Scientist: This site, on a transmembrane protein from Alphaproteobacteria, mixes charged arginines with nonpolar side chains on a helical surface. How does a minibinder accommodate both?

The target is: MSLAPRRWAAELLHVWFHKLDPGAWWGGSDALDTELERRFRPELEALFVMPPESFASDPSTALAAVLLFDQVPRNIHRGTPAAFAYDSLARDIARIALGRGFDARLARQQVQFLAMPLMHSEDIADQRRSLAAFRHINGGANLAFARSHYRMIARFGRFPHRNTLLGRTSTPAEKRAVEAGFAW

The starting binder is: MDMTFSEALAIVHIVLGISDEDAERIQTAHDNGESPAEVFDELKKQSTEEFTEQMEKDLKQAREAFSQ

Folding the sequences together gives this model.
Amino acid sequence: MSLAPRRWAAELLHVWFHKLDPGAWWGGSDALDTELERRFRPELEALFVMPPESFASDPSTALAAVLLFDQVPRNIHRGTPAAFAYDSLARDIARIALGRGFDARLARQQVQFLAMPLMHSEDIADQRRSLAAFRHINGGANLAFARSHYRMIARFGRFPHRNTLLGRTSTPAEKRAVEAGFAW
Amino acid sequence: MDMTFSEALAIVHIVLGISDEDAERIQTAHDNGESPAEVFDELKKQSTEEFTEQMEKDLKQAREAFSQ
């Protein structure tokens, strides 16, 4: 696969970091979901079969790919299992990109999203690496989220708030945790 | 296979919930060839938090990494 920046990657980075307010990253909206679906669903469906290494040629391409596979599905498939369907690919890209030191070549807000697939992982090893990545970003709210995600996996081995959507039966302790916490 | 010093420090900093200053004490001990594990032991004794079994395993693994 060509190492040259792809038009989709440049467009996604522009939308995410230049058109959107940081507050929109977490809230979502019907308008944003519709725009992301129109512009990037074809790329999501065409590119998910590519090996993760093919996206890790440079920091910008890796970051765009992580957004495409980790964030875009959460917007366009909101409320369905398909929101998580690309997480494995996003995690593999993130692991390779961090292993290549790409985080040192990105802005702090960009590193937040590059590392995000690790924080979304139900694998405790990924959660430990997430803590390391988010500690270096040095943002209070980001640290709190990373800690909270680690604690859920350390406590339950999975994210209880995904149980209903994924057809998994929650324990009473998991139900109480969901009632007490964020959707994430 | 082995937890890196950076991962160990992140575990301790965020999971144990120590201050930036105390995390720096661990880093400084490491950089100076002193004992980050002894600093960790002091800080863990001061914690009143309850940790799950997995958290205790990760903190113990971090301590082992500090002893390398």

Colleague: All the structures and binding effects here come from computation, not measurement. Each step is compared with the incumbent, the best design so far. The residues we name up to 68 are the binder's, and higher numbers are the target's.

Scientist: What do Ala10→Leu and Gln54→Met do?

Colleague: They are predicted to weaken binding greatly. Ala10, in helix 1, nestles against the target's Leu131, Ala132 and Arg135, while Gln54, in helix 4, meets Ile124 and Ala154. The variant has no reliable placement. Leucine may be too bulky, but either swap could be responsible.

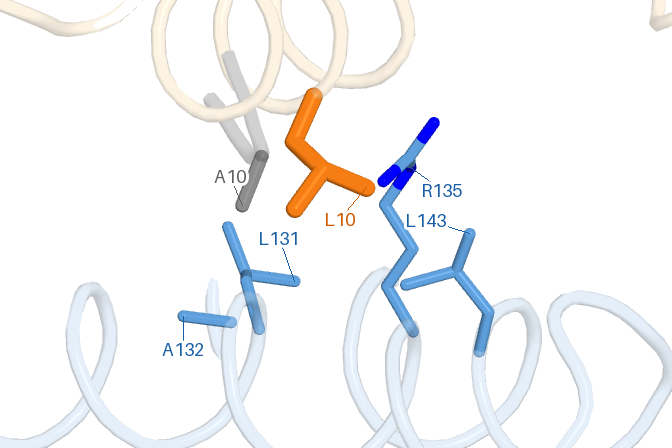
Ala10→Leu is shown with the old side chain gray, the new one orange, and target Leu131, Ala132, Arg135 and Leu143 blue. Each close-up shows one of several predicted models, with close polar atoms joined by dashes; the text follows the consensus of the predictions, so the two can differ.

Scientist: And Leu9→Phe, Asp58→Val and Gln61→Leu?

Colleague: The predicted effect is strongly negative, and the binder's position becomes uncertain. Leu9 rests on Arg135, and Gln61 has no lasting contact. Asp58, in helix 4, forms a salt bridge with Arg128 and a hydrogen bond to Tyr150. Valine's side chain can make neither, a plausible cost.

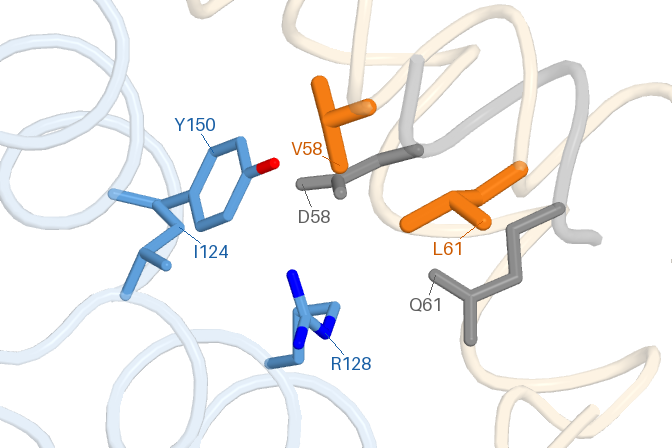
Asp58→Val and Gln61→Leu appear with target Ile124, Arg128 and Tyr150.

Scientist: What about Ala10→Phe, Glu49→Tyr and Gln61→Tyr?

Colleague: That variant is far inferior by the score, with no trustworthy bound arrangement. A ring may crowd alanine's spot, and tyrosine lacks the charge that pairs Glu49, in a loop, with Arg147 and Arg151.

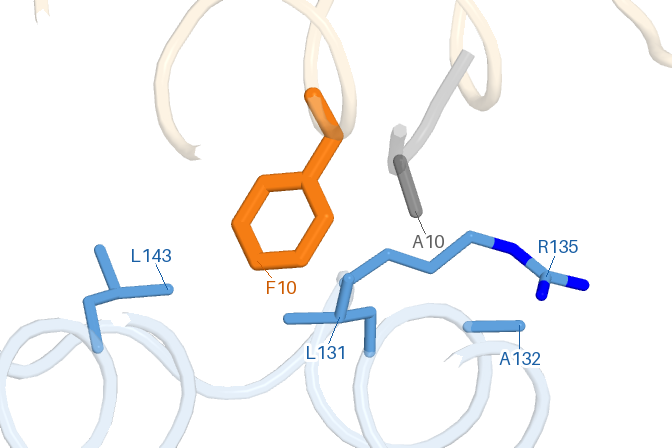
Ala10→Phe is drawn beside target Leu131, Ala132 and Arg135.

Scientist: How do Ala10→Glu, Ile14→Glu and Asp58→Pro fare?

Colleague: They are predicted to diminish binding sharply. Ile14, in helix 1, lies against Leu131, Arg135, Leu143 and Arg147. The new contacts are uncertain, but the glutamates may bury charge among nonpolar groups, while proline removes Asp58's charge and may distort helix 4.

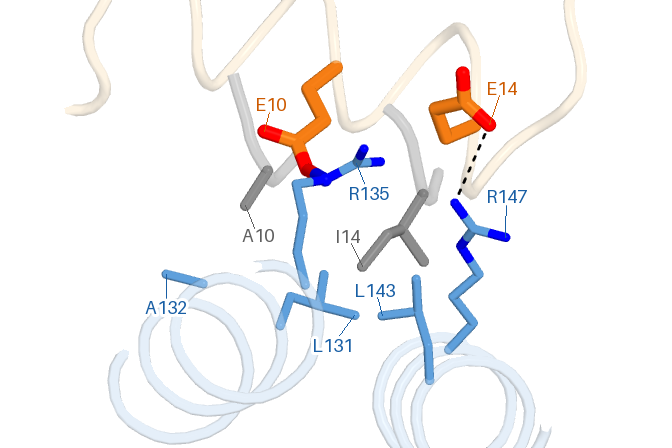
Ile14→Glu and Ala10→Glu appear with target Leu131, Arg135, Leu143 and Arg147.

Scientist: Suppose the swaps are Glu7→Asp, Ala10→Val and Glu49→Asn.

Colleague: The design is predicted to bind far worse and cannot be placed with confidence. Glu7, in helix 1, only grazes Arg129 and Ala132. Even valine may be too large at position 10, though losing Glu49's charge could also matter.

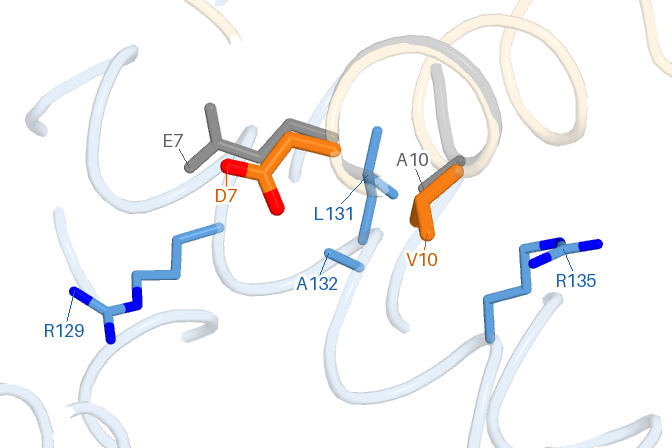
Ala10→Val and Glu7→Asp are overlaid on the incumbent's pose beside target Arg129, Leu131, Ala132 and Arg135.

Scientist: What about Ile11→Val with Gly17→Glu?

Colleague: The pair is predicted to boost binding and gives a new incumbent. Valine keeps isoleucine's contact from helix 1 to Arg128, which Met3 now also meets. Gly17, in a loop, has no stable partner, whereas glutamate forms salt bridges with Arg147 and Arg151. That pairing probably helps, although neither swap is tested alone.

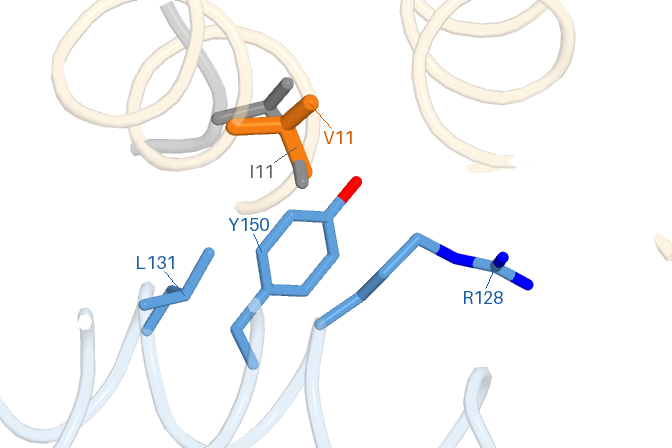
Ile11→Val is shown with target Arg128, Leu131 and Tyr150.

Scientist: And Ile14→Lys with Glu17→Lys?

Colleague: The predicted effect is negative and large. No dependable complex emerges. Replacing a nonpolar contact and an arginine-paired acid with positive charges plausibly brings repulsion from Arg147 and Arg151.

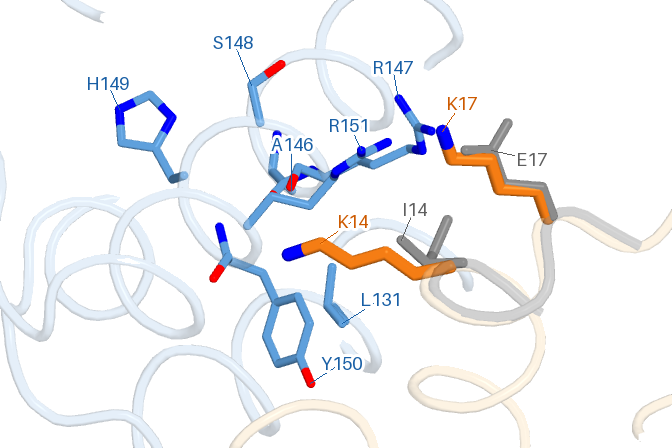
Ile14→Lys and Glu17→Lys are overlaid on the incumbent's pose near target Leu131, Arg147, Tyr150 and Arg151.

Scientist: What comes of Glu7→Leu and Glu17→Ser?

Colleague: They are predicted to weaken binding severely, leaving the docking unclear. Glu7 only brushes Arg128, Arg129 and Ala132, while Glu17 has salt bridges that serine cannot replace. Removing acids may reduce attraction to this positive surface.

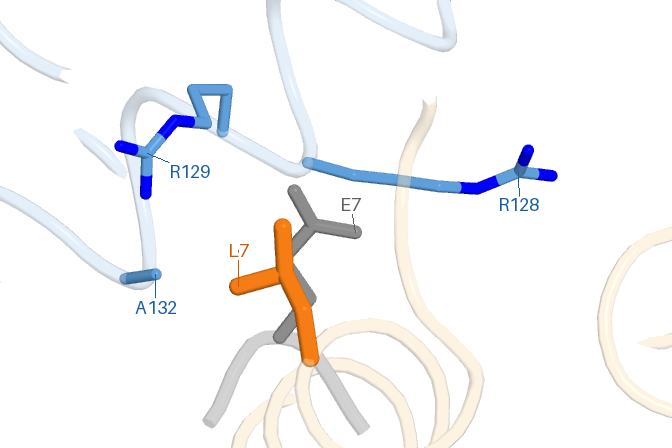
Glu7→Leu appears beside target Arg128, Arg129 and Ala132.

Scientist: How about Val12→Leu, Thr52→Ser and Met55→Glu?

Colleague: This variant is superior by the score and becomes the incumbent. In helix 4, Glu55 keeps methionine's contacts with Tyr150 and Ala154 and turns the Arg151 contact into a salt bridge, possibly a benefit. Loop residue 52 loosens its hold on Arg155, and position 12 has no steady partner before or after. Elsewhere Glu49 regains Arg147, so the credit remains uncertain.

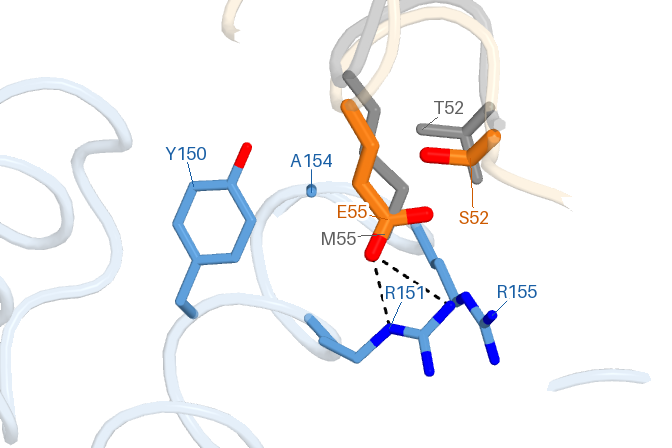
Met55→Glu and Thr52→Ser are drawn with target Tyr150, Arg151, Ala154 and Arg155.

Scientist: What do Glu7→Met, Ala10→Tyr and Val11→Gln do?

Colleague: They are predicted to diminish binding greatly, with no credible placement. Tyrosine may not fit where alanine meets Leu131, Ala132 and Arg135, but the step also removes an acid and alters the residue touching Arg128.

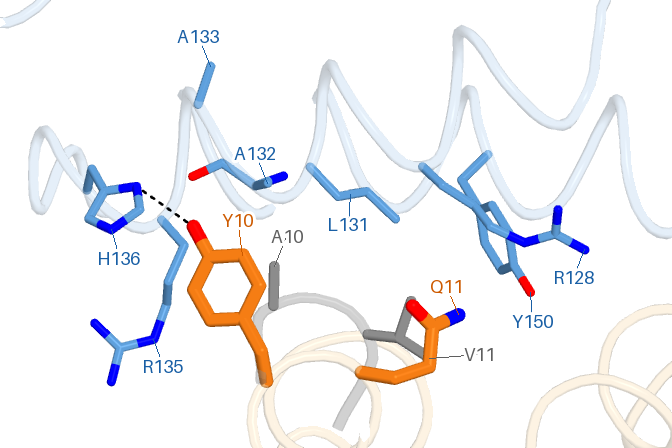
Ala10→Tyr and Val11→Gln appear with target Arg128, Leu131, Ala132 and Arg135.

Scientist: And Met3→Glu, Ile14→Gln and Glu17→Gln?

Colleague: The result is far inferior by the score. Gln14 keeps most of isoleucine's contacts but loses Arg135. Gln17 trades the Arg147 salt bridge for a hydrogen bond, and Glu49 loses its bridge there too. Loop residue 3 shifts from grazing Arg128 to grazing Leu98 and Gly99. Poorer charge pairing at Arg147 may outweigh Glu7's new bridge to Arg128.

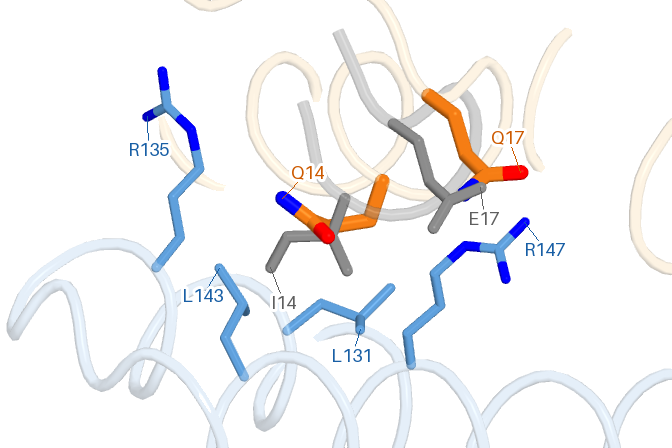
Ile14→Gln and Glu17→Gln are shown with target Leu131, Arg135, Leu143 and Arg147.

Scientist: What of Glu7→Gln, Ile14→Glu and Glu50→Tyr?

Colleague: That design is predicted to bind much worse, and its contacts are unresolved. Glu7 and the loop's Glu50 hardly reach the target, so suspicion falls on placing a charge beside Leu131 and Leu143, without proof.

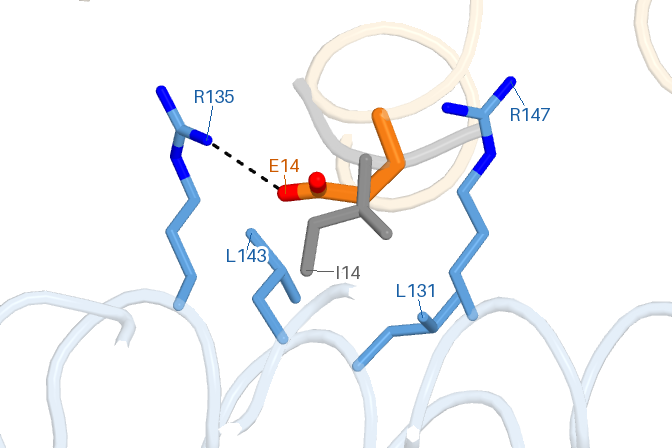
Ile14→Glu is drawn beside target Leu131, Arg135, Leu143 and Arg147.

Scientist: How do His13→Leu, Glu17→Gly and Phe51→Lys fare?

Colleague: Their predicted effect is heavily negative. Leu13, in helix 1, still touches Arg135 but lacks histidine's hydrogen bond, and Ala10 and Ile14 lose that arginine. Gly17 gives up Arg147, and loop residue 51 loses its faint contacts with Arg147 and Arg151. The missing polar interactions may loosen helix 1's seating.

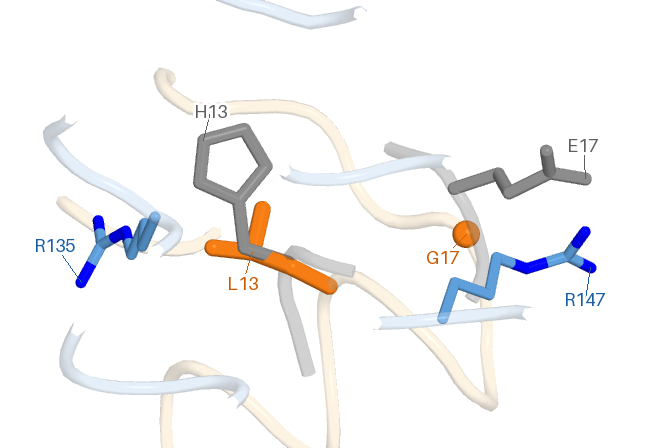
His13→Leu and Glu17→Gly appear with target Arg135 and Arg147.

Scientist: And Glu49→Pro, Ser52→Thr and Ala65→Val?

Colleague: They are predicted to weaken binding, so the incumbent stays. Proline forfeits the salt bridges to Arg147 and Arg151, and Ala10 and Ile14 slip off Arg135. These losses may outweigh gains such as Thr52 settling against Arg155. Position 65, in helix 4, makes no sustained contact either way.

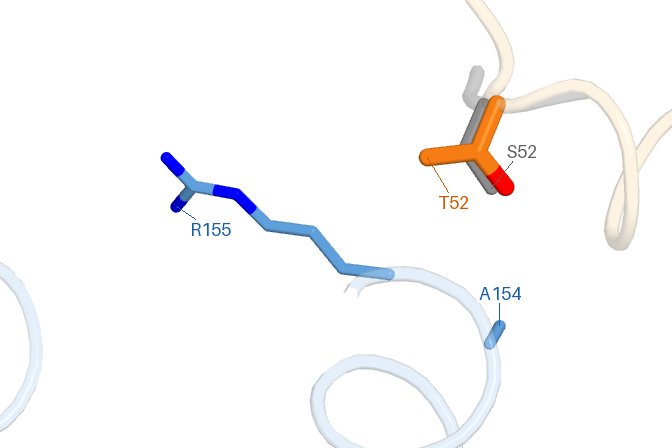
Ser52→Thr is shown beside target Ala154 and Arg155.

Scientist: What about Ile14→Thr, Ser52→Thr and Glu55→Met?

Colleague: Together they are predicted to strengthen binding, and all are kept. Thr14 loses Arg135 and Leu143 but retains Leu131, hydrogen-bonds to Arg147 and adds a backbone hydrogen bond with Arg151. Thr52 rests on Arg155 and hydrogen-bonds to Ala154's backbone, while Met55 exchanges the Arg151 salt bridge for packing. Glu7 gains a bridge to Arg129, and Glu17 loses Arg147. Threonine's mix of hydroxyl and methyl may suit this mixed surface, but no swap is isolated.

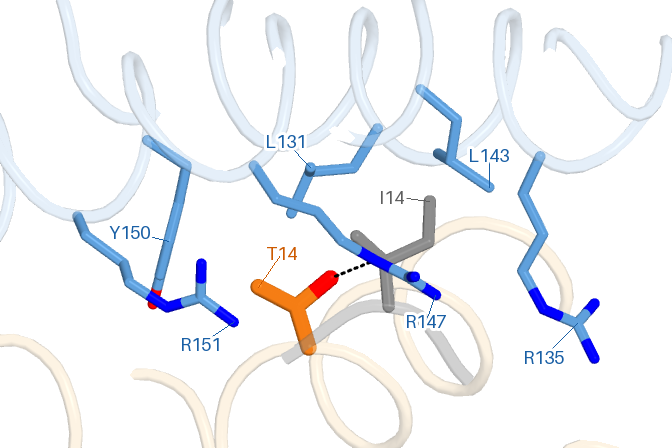
Ile14→Thr appears with target Leu131, Arg135, Leu143, Arg147 and Arg151.

Scientist: Where does that leave the binder?

Colleague: That design is the best overall, predicted to bind far better than the start, with a confidently modelled interface. It carries Ile11→Val, Val12→Leu, Ile14→Thr and Gly17→Glu, while positions 52 and 55 are back to their starting residues.

Its sequence is: MDMTFSEALAVLHTVLEISDEDAERIQTAHDNGESPAEVFDELKKQSTEEFTEQMEKDLKQAREAFSQ

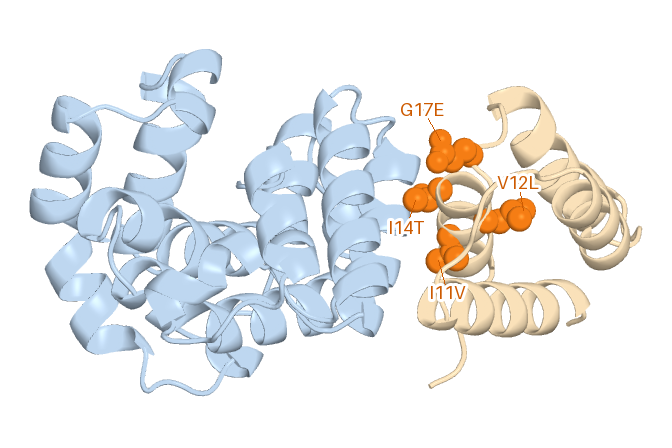
The final complex shows the target in pale blue and the binder in pale orange, with side chains that differ from the start as orange spheres.

Scientist: So what does this target want?

Colleague: The predictions favor compact packing surrounded by acids and hydrogen-bonding groups, though every lesson comes from combined swaps. Helix 1 offers small Ala10, nonpolar Leu9, Val11 and Val15, and His13 and Thr14 for hydrogen bonds to arginines. Thr52, Gln54 and Met55 cover the area around target Ala154, and acidic Asp58 engages Arg128 and Tyr150. Serine at 52 with glutamate at 55 also appears tolerated.

They also favor keeping acids at 7, 17 and 49, although the final contacts don't explain the latter two. They disfavor designs that enlarge Ala10, put glutamate, lysine or glutamine at 14, or strip away the acids facing the target's arginines.